Biochemist: The target is the Clp protease adaptor ClpS from Bacteroidota: MNTPHIHIYAAVKPEEEHDVDVLTDVQQPWSLIVWNDEVNTFDWVIETLVDVCGHSEEQAEQCALMIHFKGKYAVKNGDYDTLKPMCDAITERGIGATVETVADK

The starting binder is a nanobody: EVQLVESGGGLVQPGGSLRLSCAASGFTFRLALMSWVRQAPGKGLEWVATINGRSNYIDYVDSVKGRFTISRDNAKKSLYLQMNSLRAEDTAVYYCAREGLKPFSIDYRGQGTLVTVSS

A model of the two together, with the target as the first chain:
Amino acid sequence: MNTPHIHIYAAVKPEEEHDVDVLTDVQQPWSLIVWNDEVNTFDWVIETLVDVCGHSEEQAEQCALMIHFKGKYAVKNGDYDTLKPMCDAITERGIGATVETVADK
Amino acid sequence: EVQLVESGGGLVQPGGSLRLSCAASGFTFRLALMSWVRQAPGKGLEWVATINGRSNYIDYVDSVKGRFTISRDNAKKSLYLQMNSLRAEDTAVYYCAREGLKPFSIDYRGQGTLVTVSS
Repeated sequence: MNTPHIHIYAAVKPEEEHDVDVLTDVQQPWSLIVWNDEVNTFDWVIETLVDVCGHSEEQAEQCALMIHFKGKYAVKNGDYDTLKPMCDAITERGIGATVETVADK
Repeated sequence: EVQLVESGGGLVQPGGSLRLSCAASGFTFRLALMSWVRQAPGKGLEWVATINGRSNYIDYVDSVKGRFTISRDNAKKSLYLQMNSLRAEDTAVYYCAREGLKPFSIDYRGQGTLVTVSS
């Protein structure tokens, strides 16, 4: 995994997928994984992702479809200290979630 | 309280058409993954069709592809099934269902609506 990213590089083009960080911060490789289950409904999961992760309804619906069909999905990437409170808030709502390194995928 | 109320069933000859409706309340309908399922006399439930909130994911069981069309009106909190070219094997009680986070985790609560296809 690339270690430290260049913060000065933050003048980067914000809307394109062309931007590649050649150096990534040591906190980079965590994912918030949400797991499917037989209890929770689509609407509840979507509302949770909007409220907890700040996703748009469209993003949250895309995540919910992926969770539904693939069994789990990385709904957000980031550093551990950012993702762990989100994970706890999601699990508090009765939805299965874990924080995992990208390498654990 | 979640409610799903189906309507529009009836007796129809082979080759005929019917449009089923489902009125939904008690949940955020526009966000729900919705399905039609059916139960033929003496048989288990069969999944028929599924549509997501934005209507950009739609799927059907193979036996109805090209004949049935699922749709929804989020403003009216309503789900629909247009059934064309009906066959005897389509005879069943049709239920509107809200899907769970795992496939085939379905919540159907209404009485259903009976479709009978008979000569």

How does it sit on the target?

Structural biologist: All the structures and binding outcomes here are computed predictions, not measurements. Numbering is sequential along each chain, with no antibody scheme.

In CDR1, Leu31 lies against target Asp43, Ile46, Glu47 and Glu57. In CDR2, Arg54 forms salt bridges with target Glu58 and Glu61. In CDR3, Leu101 nestles among target Asn36, Asn40, Val45 and Ile67, while Arg98 and Lys102 pair with target Asp43 and Glu38, respectively.

Biochemist: Does lysine in place of Arg54 make the nanobody bind better?

Structural biologist: No, it is predicted to bind worse. Lysine still touches target Glu61 but loses the salt bridges to Glu58 and Glu61 and the backbone hydrogen bond to Glu61. The charge is unchanged, so arginine's broad guanidinium group probably spans these glutamates better. The starting design remains the parent sequence, on which the next candidate is built.

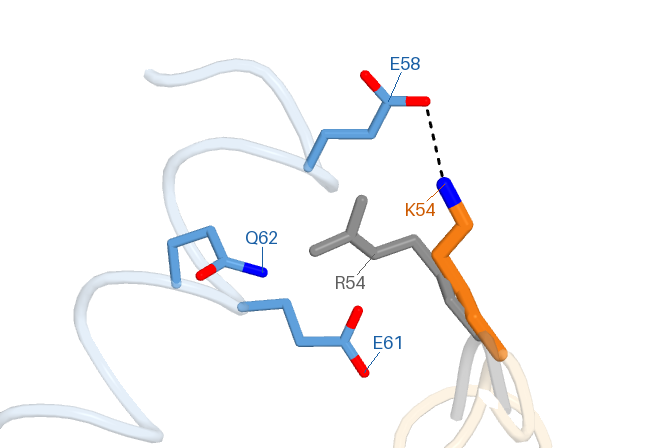
Lysine (orange, new) in place of Arg54 (gray, old), with target Glu58, Glu61 and Gln62 in blue. Each close-up shows one of several predicted models, with close polar atoms joined by dashes; the text goes by what most predictions agree on, which may be fewer bonds.

Biochemist: Is threonine in place of Lys102, with serine in place of Pro103, likely to strengthen binding?

Structural biologist: No, it is expected to weaken it. The salt bridge to target Glu38 and the backbone bond to Asp37 disappear, the pose shifts, and binder residue 103 trades target His68 for His7. Losing proline may loosen the loop, but the mutations' effects cannot be separated.

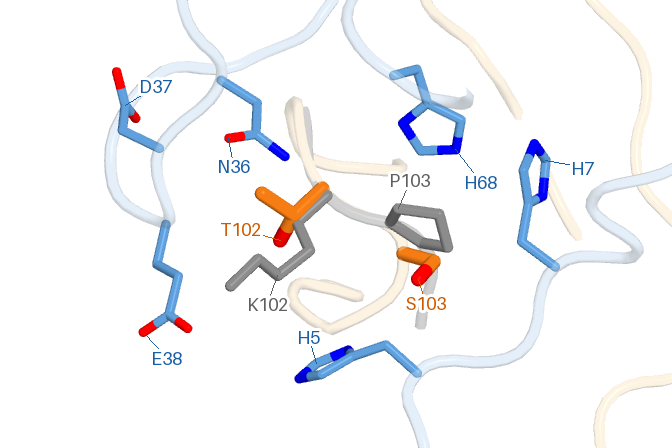
Threonine and serine in place of Lys102 and Pro103 near target His7, Glu38 and His68, with the old binder overlaid on the new pose.

Biochemist: Does threonine in place of Asn52 reduce binding?

Structural biologist: No, predicted binding increases, and this candidate becomes the parent sequence. Threonine gives up asparagine's hydrogen bond to target Glu61 but stays against that residue and also reaches Leu65, which plausibly suits its methyl group. Elsewhere, binder Glu99 gains a backbone bond to target Phe42, while binder Ser105 loses its bond to target Glu38.

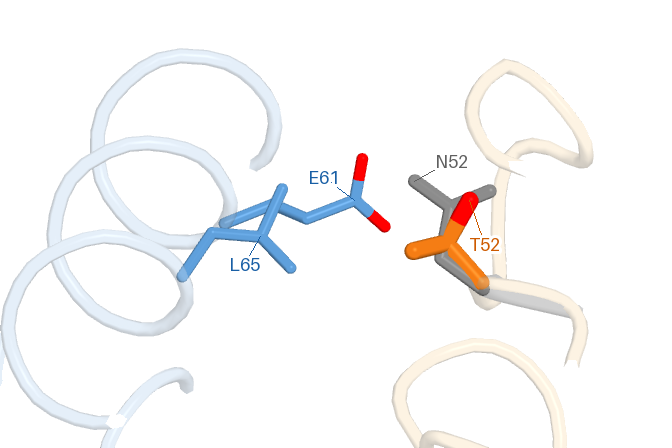
Threonine in place of Asn52 near target Glu61 and Leu65, with the old binder overlaid on the new pose.

Biochemist: Does phenylalanine in place of Leu101 improve binding?

Structural biologist: No, modelled binding is far worse. The ring keeps leucine's backbone bonds and extends to target Thr41, Phe42 and Ala64, but binder Arg54 and Arg98 lose their salt bridges to target Glu58 and Asp43. Accommodating the ring may strain the surrounding interface.

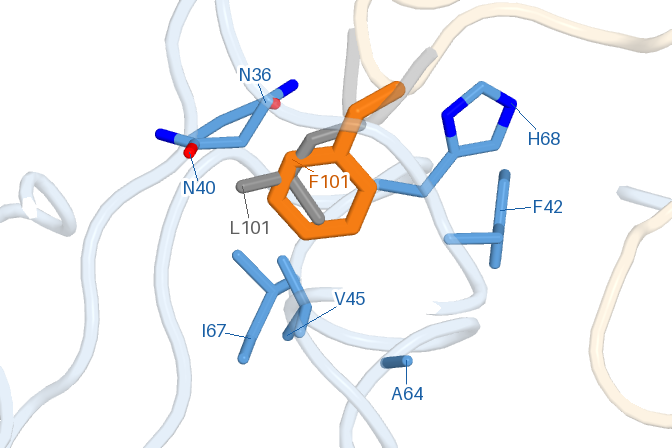
Phenylalanine in place of Leu101, among target Asn36, Phe42, Val45, Ala64 and Ile67.

Biochemist: Is asparagine in place of Thr52, with alanine in place of Lys102, likely to strengthen binding?

Structural biologist: No, the prediction is weaker binding. The pose shifts, asparagine loses target Leu65, and alanine gains a backbone bond to target Asp37 but cannot form the Glu38 salt bridge. Undoing the earlier gain at binder position 52 could be explanation enough.

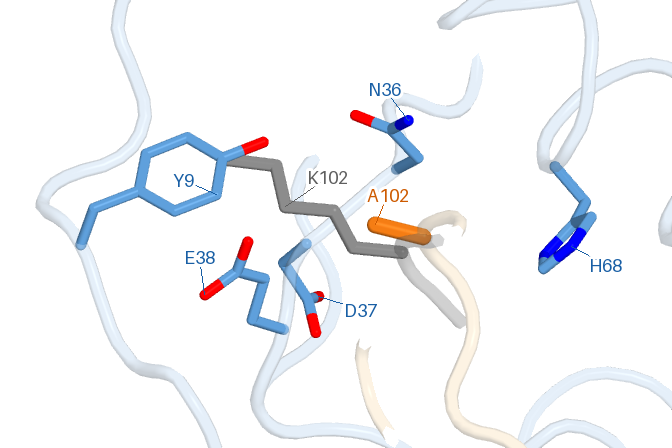
Alanine in place of Lys102 near target Asn36, Asp37 and Glu38, with the old binder overlaid on the new pose.

Biochemist: Do tyrosines in place of both Thr52 and Gly53 reduce binding?

Structural biologist: Yes, predicted binding falls sharply. Tyr52 touches target Phe42 and hydrogen-bonds to Glu61, but binder Tyr53 finds no lasting partner, and the backbone bonds from positions 53 and 54 to target Glu61 are gone. Together the rings are probably too bulky for this turn.

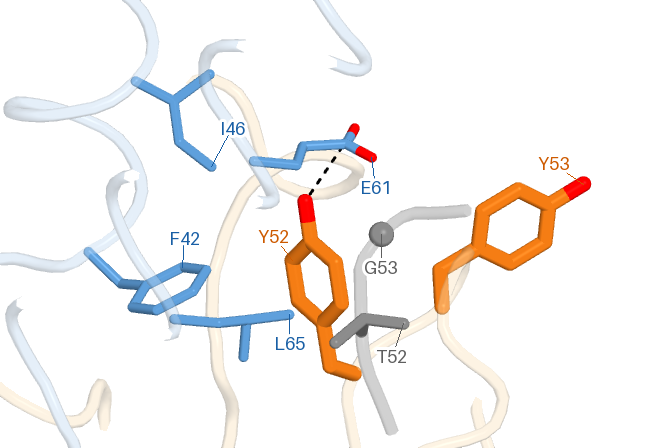
Tyrosines in place of Thr52 and Gly53, with target Phe42, Ile46, Glu61 and Leu65.

Biochemist: Does lysine in place of Gly100 make it bind better?

Structural biologist: No, computed binding stays about the same, so the parent sequence keeps glycine. Lysine retains the backbone bond to target His68, lies along Glu38, Val39 and Asn40, and bonds to the Glu38 backbone. Binder Leu101 and Lys102 lose packing against target Asn40 and Asp37, perhaps cancelling that gain.

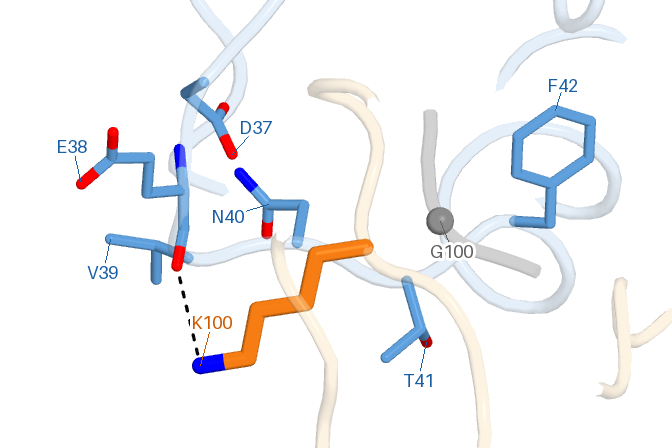
Lysine in place of Gly100, beside target Glu38, Val39 and Asn40.

Biochemist: Is glutamate in place of Lys102 likely to strengthen binding?

Structural biologist: No, it is predicted to weaken it. Where lysine forms a salt bridge with target Glu38, glutamate brings like charges together. Repulsion from this acidic loop probably outweighs the backbone bond gained with target Asp37.

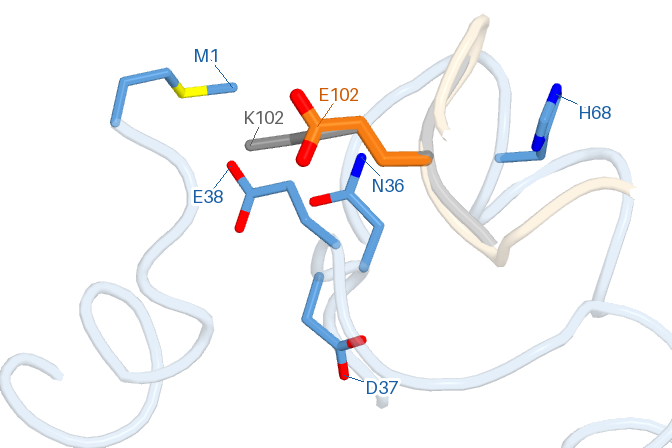
Glutamate in place of Lys102, beside target Asn36, Asp37 and Glu38.

Biochemist: Does tyrosine in place of Arg54, with arginine in place of Leu101, reduce binding?

Structural biologist: Yes, the predicted loss is large, and the pose shifts. Tyrosine hydrogen-bonds to target Glu57 but forfeits the Glu58 salt bridge. Arginine only grazes target Val39 and Thr41, giving up leucine's packing and backbone bonds. A charge probably suits target Val45 and Ile67 poorly, though either mutation could contribute.

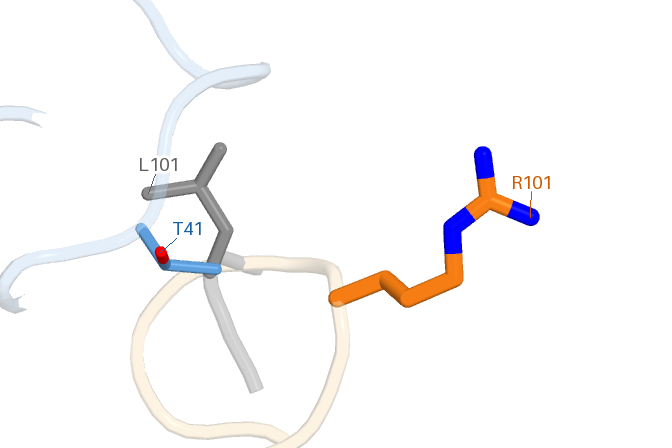
Arginine in place of Leu101 near target Thr41, with the old binder overlaid on the new pose.

Biochemist: Does tyrosine in place of Leu101 improve binding?

Structural biologist: No, it is modelled to bind far worse. Tyrosine preserves leucine's contacts and adds a hydrogen bond to the backbone of target Trp35, so the contacts do not explain the drop. Taken with phenylalanine, it suggests that the pocket prefers a smaller, aliphatic side chain.

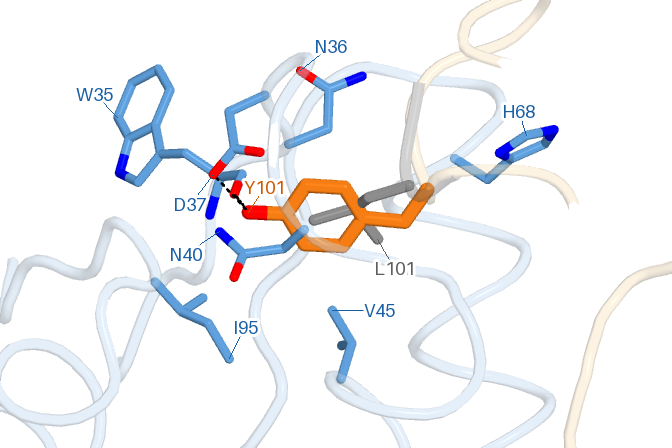
Tyrosine in place of Leu101, among target Trp35, Asn36, Asn40 and Val45.

Biochemist: Is asparagine in place of Thr52, with leucine in place of Glu99, likely to strengthen binding?

Structural biologist: No, expected binding is much weaker. Asparagine exchanges threonine's packing for a hydrogen bond to target Glu61. Leucine merely brushes target Thr41 and Phe42, and the backbone bond to Phe42 is lost. The size of the drop suggests a cost beyond the reversion, although leucine is not seen alone.

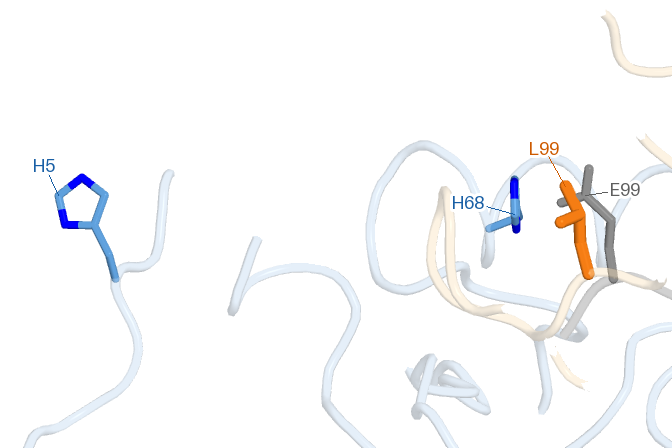
Leucine in place of Glu99, with target His5 and His68.

Biochemist: Does tyrosine in place of Leu31 reduce binding?

Structural biologist: No, predicted binding holds about level. Tyrosine covers the same target residues, Asp43, Ile46, Glu47 and Glu57, and adds a hydrogen bond to Glu57. This surface seems to accept a ring without rewarding it, and the parent sequence keeps leucine.

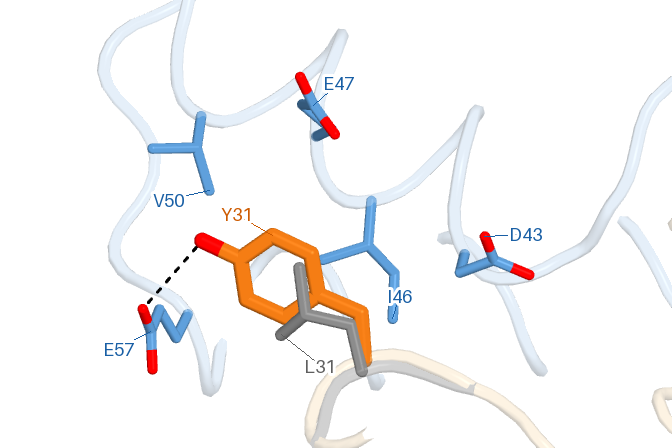
Tyrosine in place of Leu31, with target Asp43, Ile46, Glu47 and Glu57.

Biochemist: Does serine in place of Gly53 make it bind better?

Structural biologist: No, computed binding is far worse. Serine keeps the backbone bond to target Glu61 and adds another through its hydroxyl, but binder Arg54 and Glu99 lose their backbone bonds to target Glu61 and Phe42. The hydroxyl may disturb how the turn meets the glutamate, though the contacts hardly explain so large a loss.

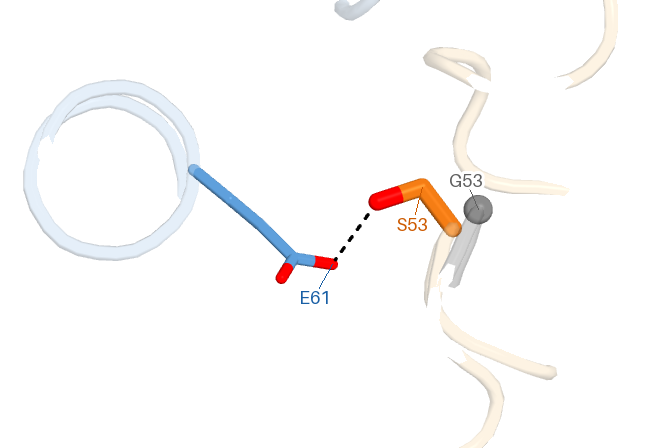
Serine in place of Gly53, beside target Glu61.

Biochemist: Is valine in place of Leu33, with glutamine in place of Asn56, likely to strengthen binding?

Structural biologist: No, it is predicted to weaken it greatly. Valine still meets target Phe42, but glutamine loses asparagine's hydrogen bond to Glu61. Binder Thr52 also leaves target Leu65, and CDR2 loses both Gly53's bond to target Glu61 and the salt bridge to target Glu58. That loop appears unsettled, by either mutation or both.

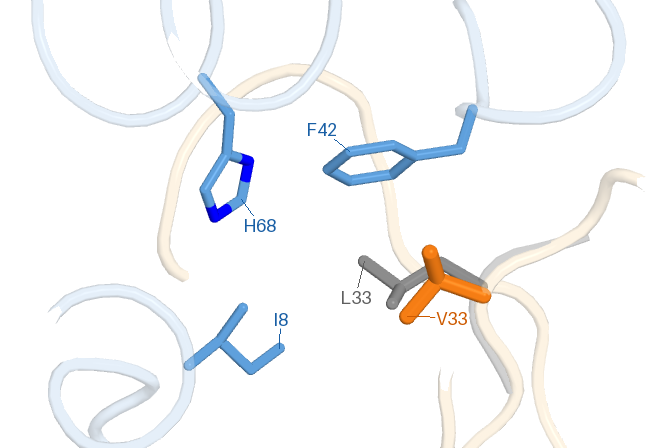
Valine in place of Leu33, with target Ile8, Phe42 and His68.

Biochemist: Does alanine in place of Gly53, with histidine in place of Gly100, reduce binding?

Structural biologist: No, modelled binding increases, and both join Thr52 in the parent sequence. Alanine keeps the backbone bond to target Glu61. Histidine keeps the one to target His68, rests against Glu38 and Val39, and bonds to the Glu38 backbone. Binder Arg54 swaps its backbone bond to target Glu61 for a salt bridge, and binder Glu99 loses its bond to target Phe42. Lysine at position 100 makes similar contacts without benefit, so histidine's new contacts cannot simply take the credit.

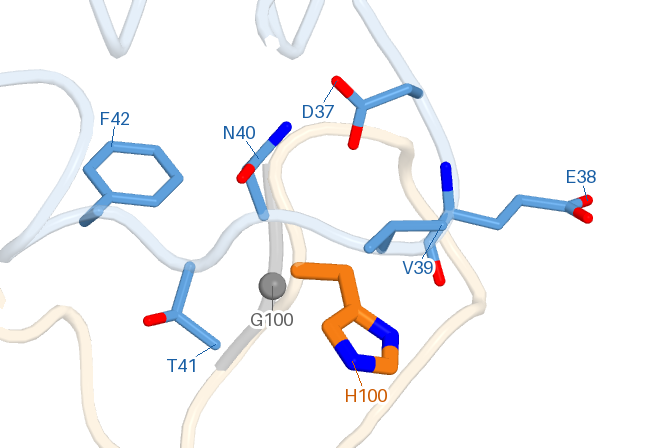
Histidine in place of Gly100, beside target Glu38, Val39 and Asn40.

Biochemist: Does glycine in place of Lys102 improve binding?

Structural biologist: Yes, predicted binding goes up, and this candidate becomes the parent sequence. Glycine gives up lysine's packing and its salt bridge to target Glu38, retaining the backbone bond to Asp37. The pose shifts: binder Leu33 reaches target Leu65, binder Leu101 reaches target Ala64, and the backbone of binder Phe104 bonds to target Glu38. Glycine may allow a loop shape that threonine, alanine and glutamate cannot easily adopt.

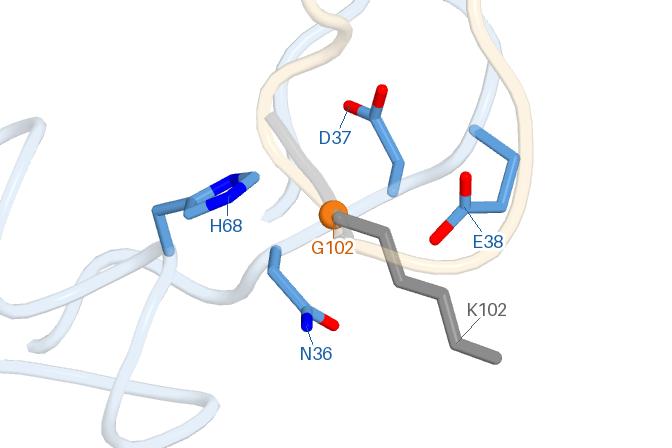
Glycine in place of Lys102 near target Asn36, Asp37 and Glu38, with the old binder overlaid on the new pose.

Biochemist: Which candidate is best overall?

Structural biologist: The one carrying Thr52, Ala53, His100 and Gly102. It is predicted to bind far better than the starting design, with a confidently modelled interface: EVQLVESGGGLVQPGGSLRLSCAASGFTFRLALMSWVRQAPGKGLEWVATITARSNYIDYVDSVKGRFTISRDNAKKSLYLQMNSLRAEDTAVYYCAREHLGPFSIDYRGQGTLVTVSS

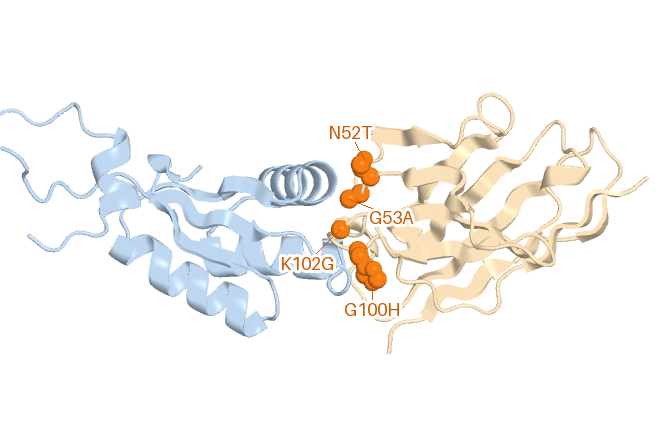
The final complex, with the target pale blue, the binder pale orange and side chains that differ from the start as orange spheres.

Biochemist: What does this target want from a binder?

Structural biologist: The predictions favor leucine at binder position 101, set against target Val45, Ala64 and Ile67, with backbone bonds to Asn40 and His68. Beside it they favor flexible glycine at 102. In CDR2 they favor compact threonine at 52 against target Leu65 and arginine at 54 facing target Glu58 and Glu61. Alanine at 53 and histidine at 100 are favored as a pair. Binder Arg30 and Arg98 supply salt bridges to target Glu57 and Asp43, though no candidate varies them.

The predictions argue against aromatic rings at 101, glutamate at 102, lysine at 54 and serine at 53. Less certainly, because the mutations come in pairs, they also disfavor arginine at 101, bulk at 52 and 53, and the changes at 33, 56, 99 and 103. Extra contacts alone are a poor guide here, since the fit of the whole loop seems to matter more.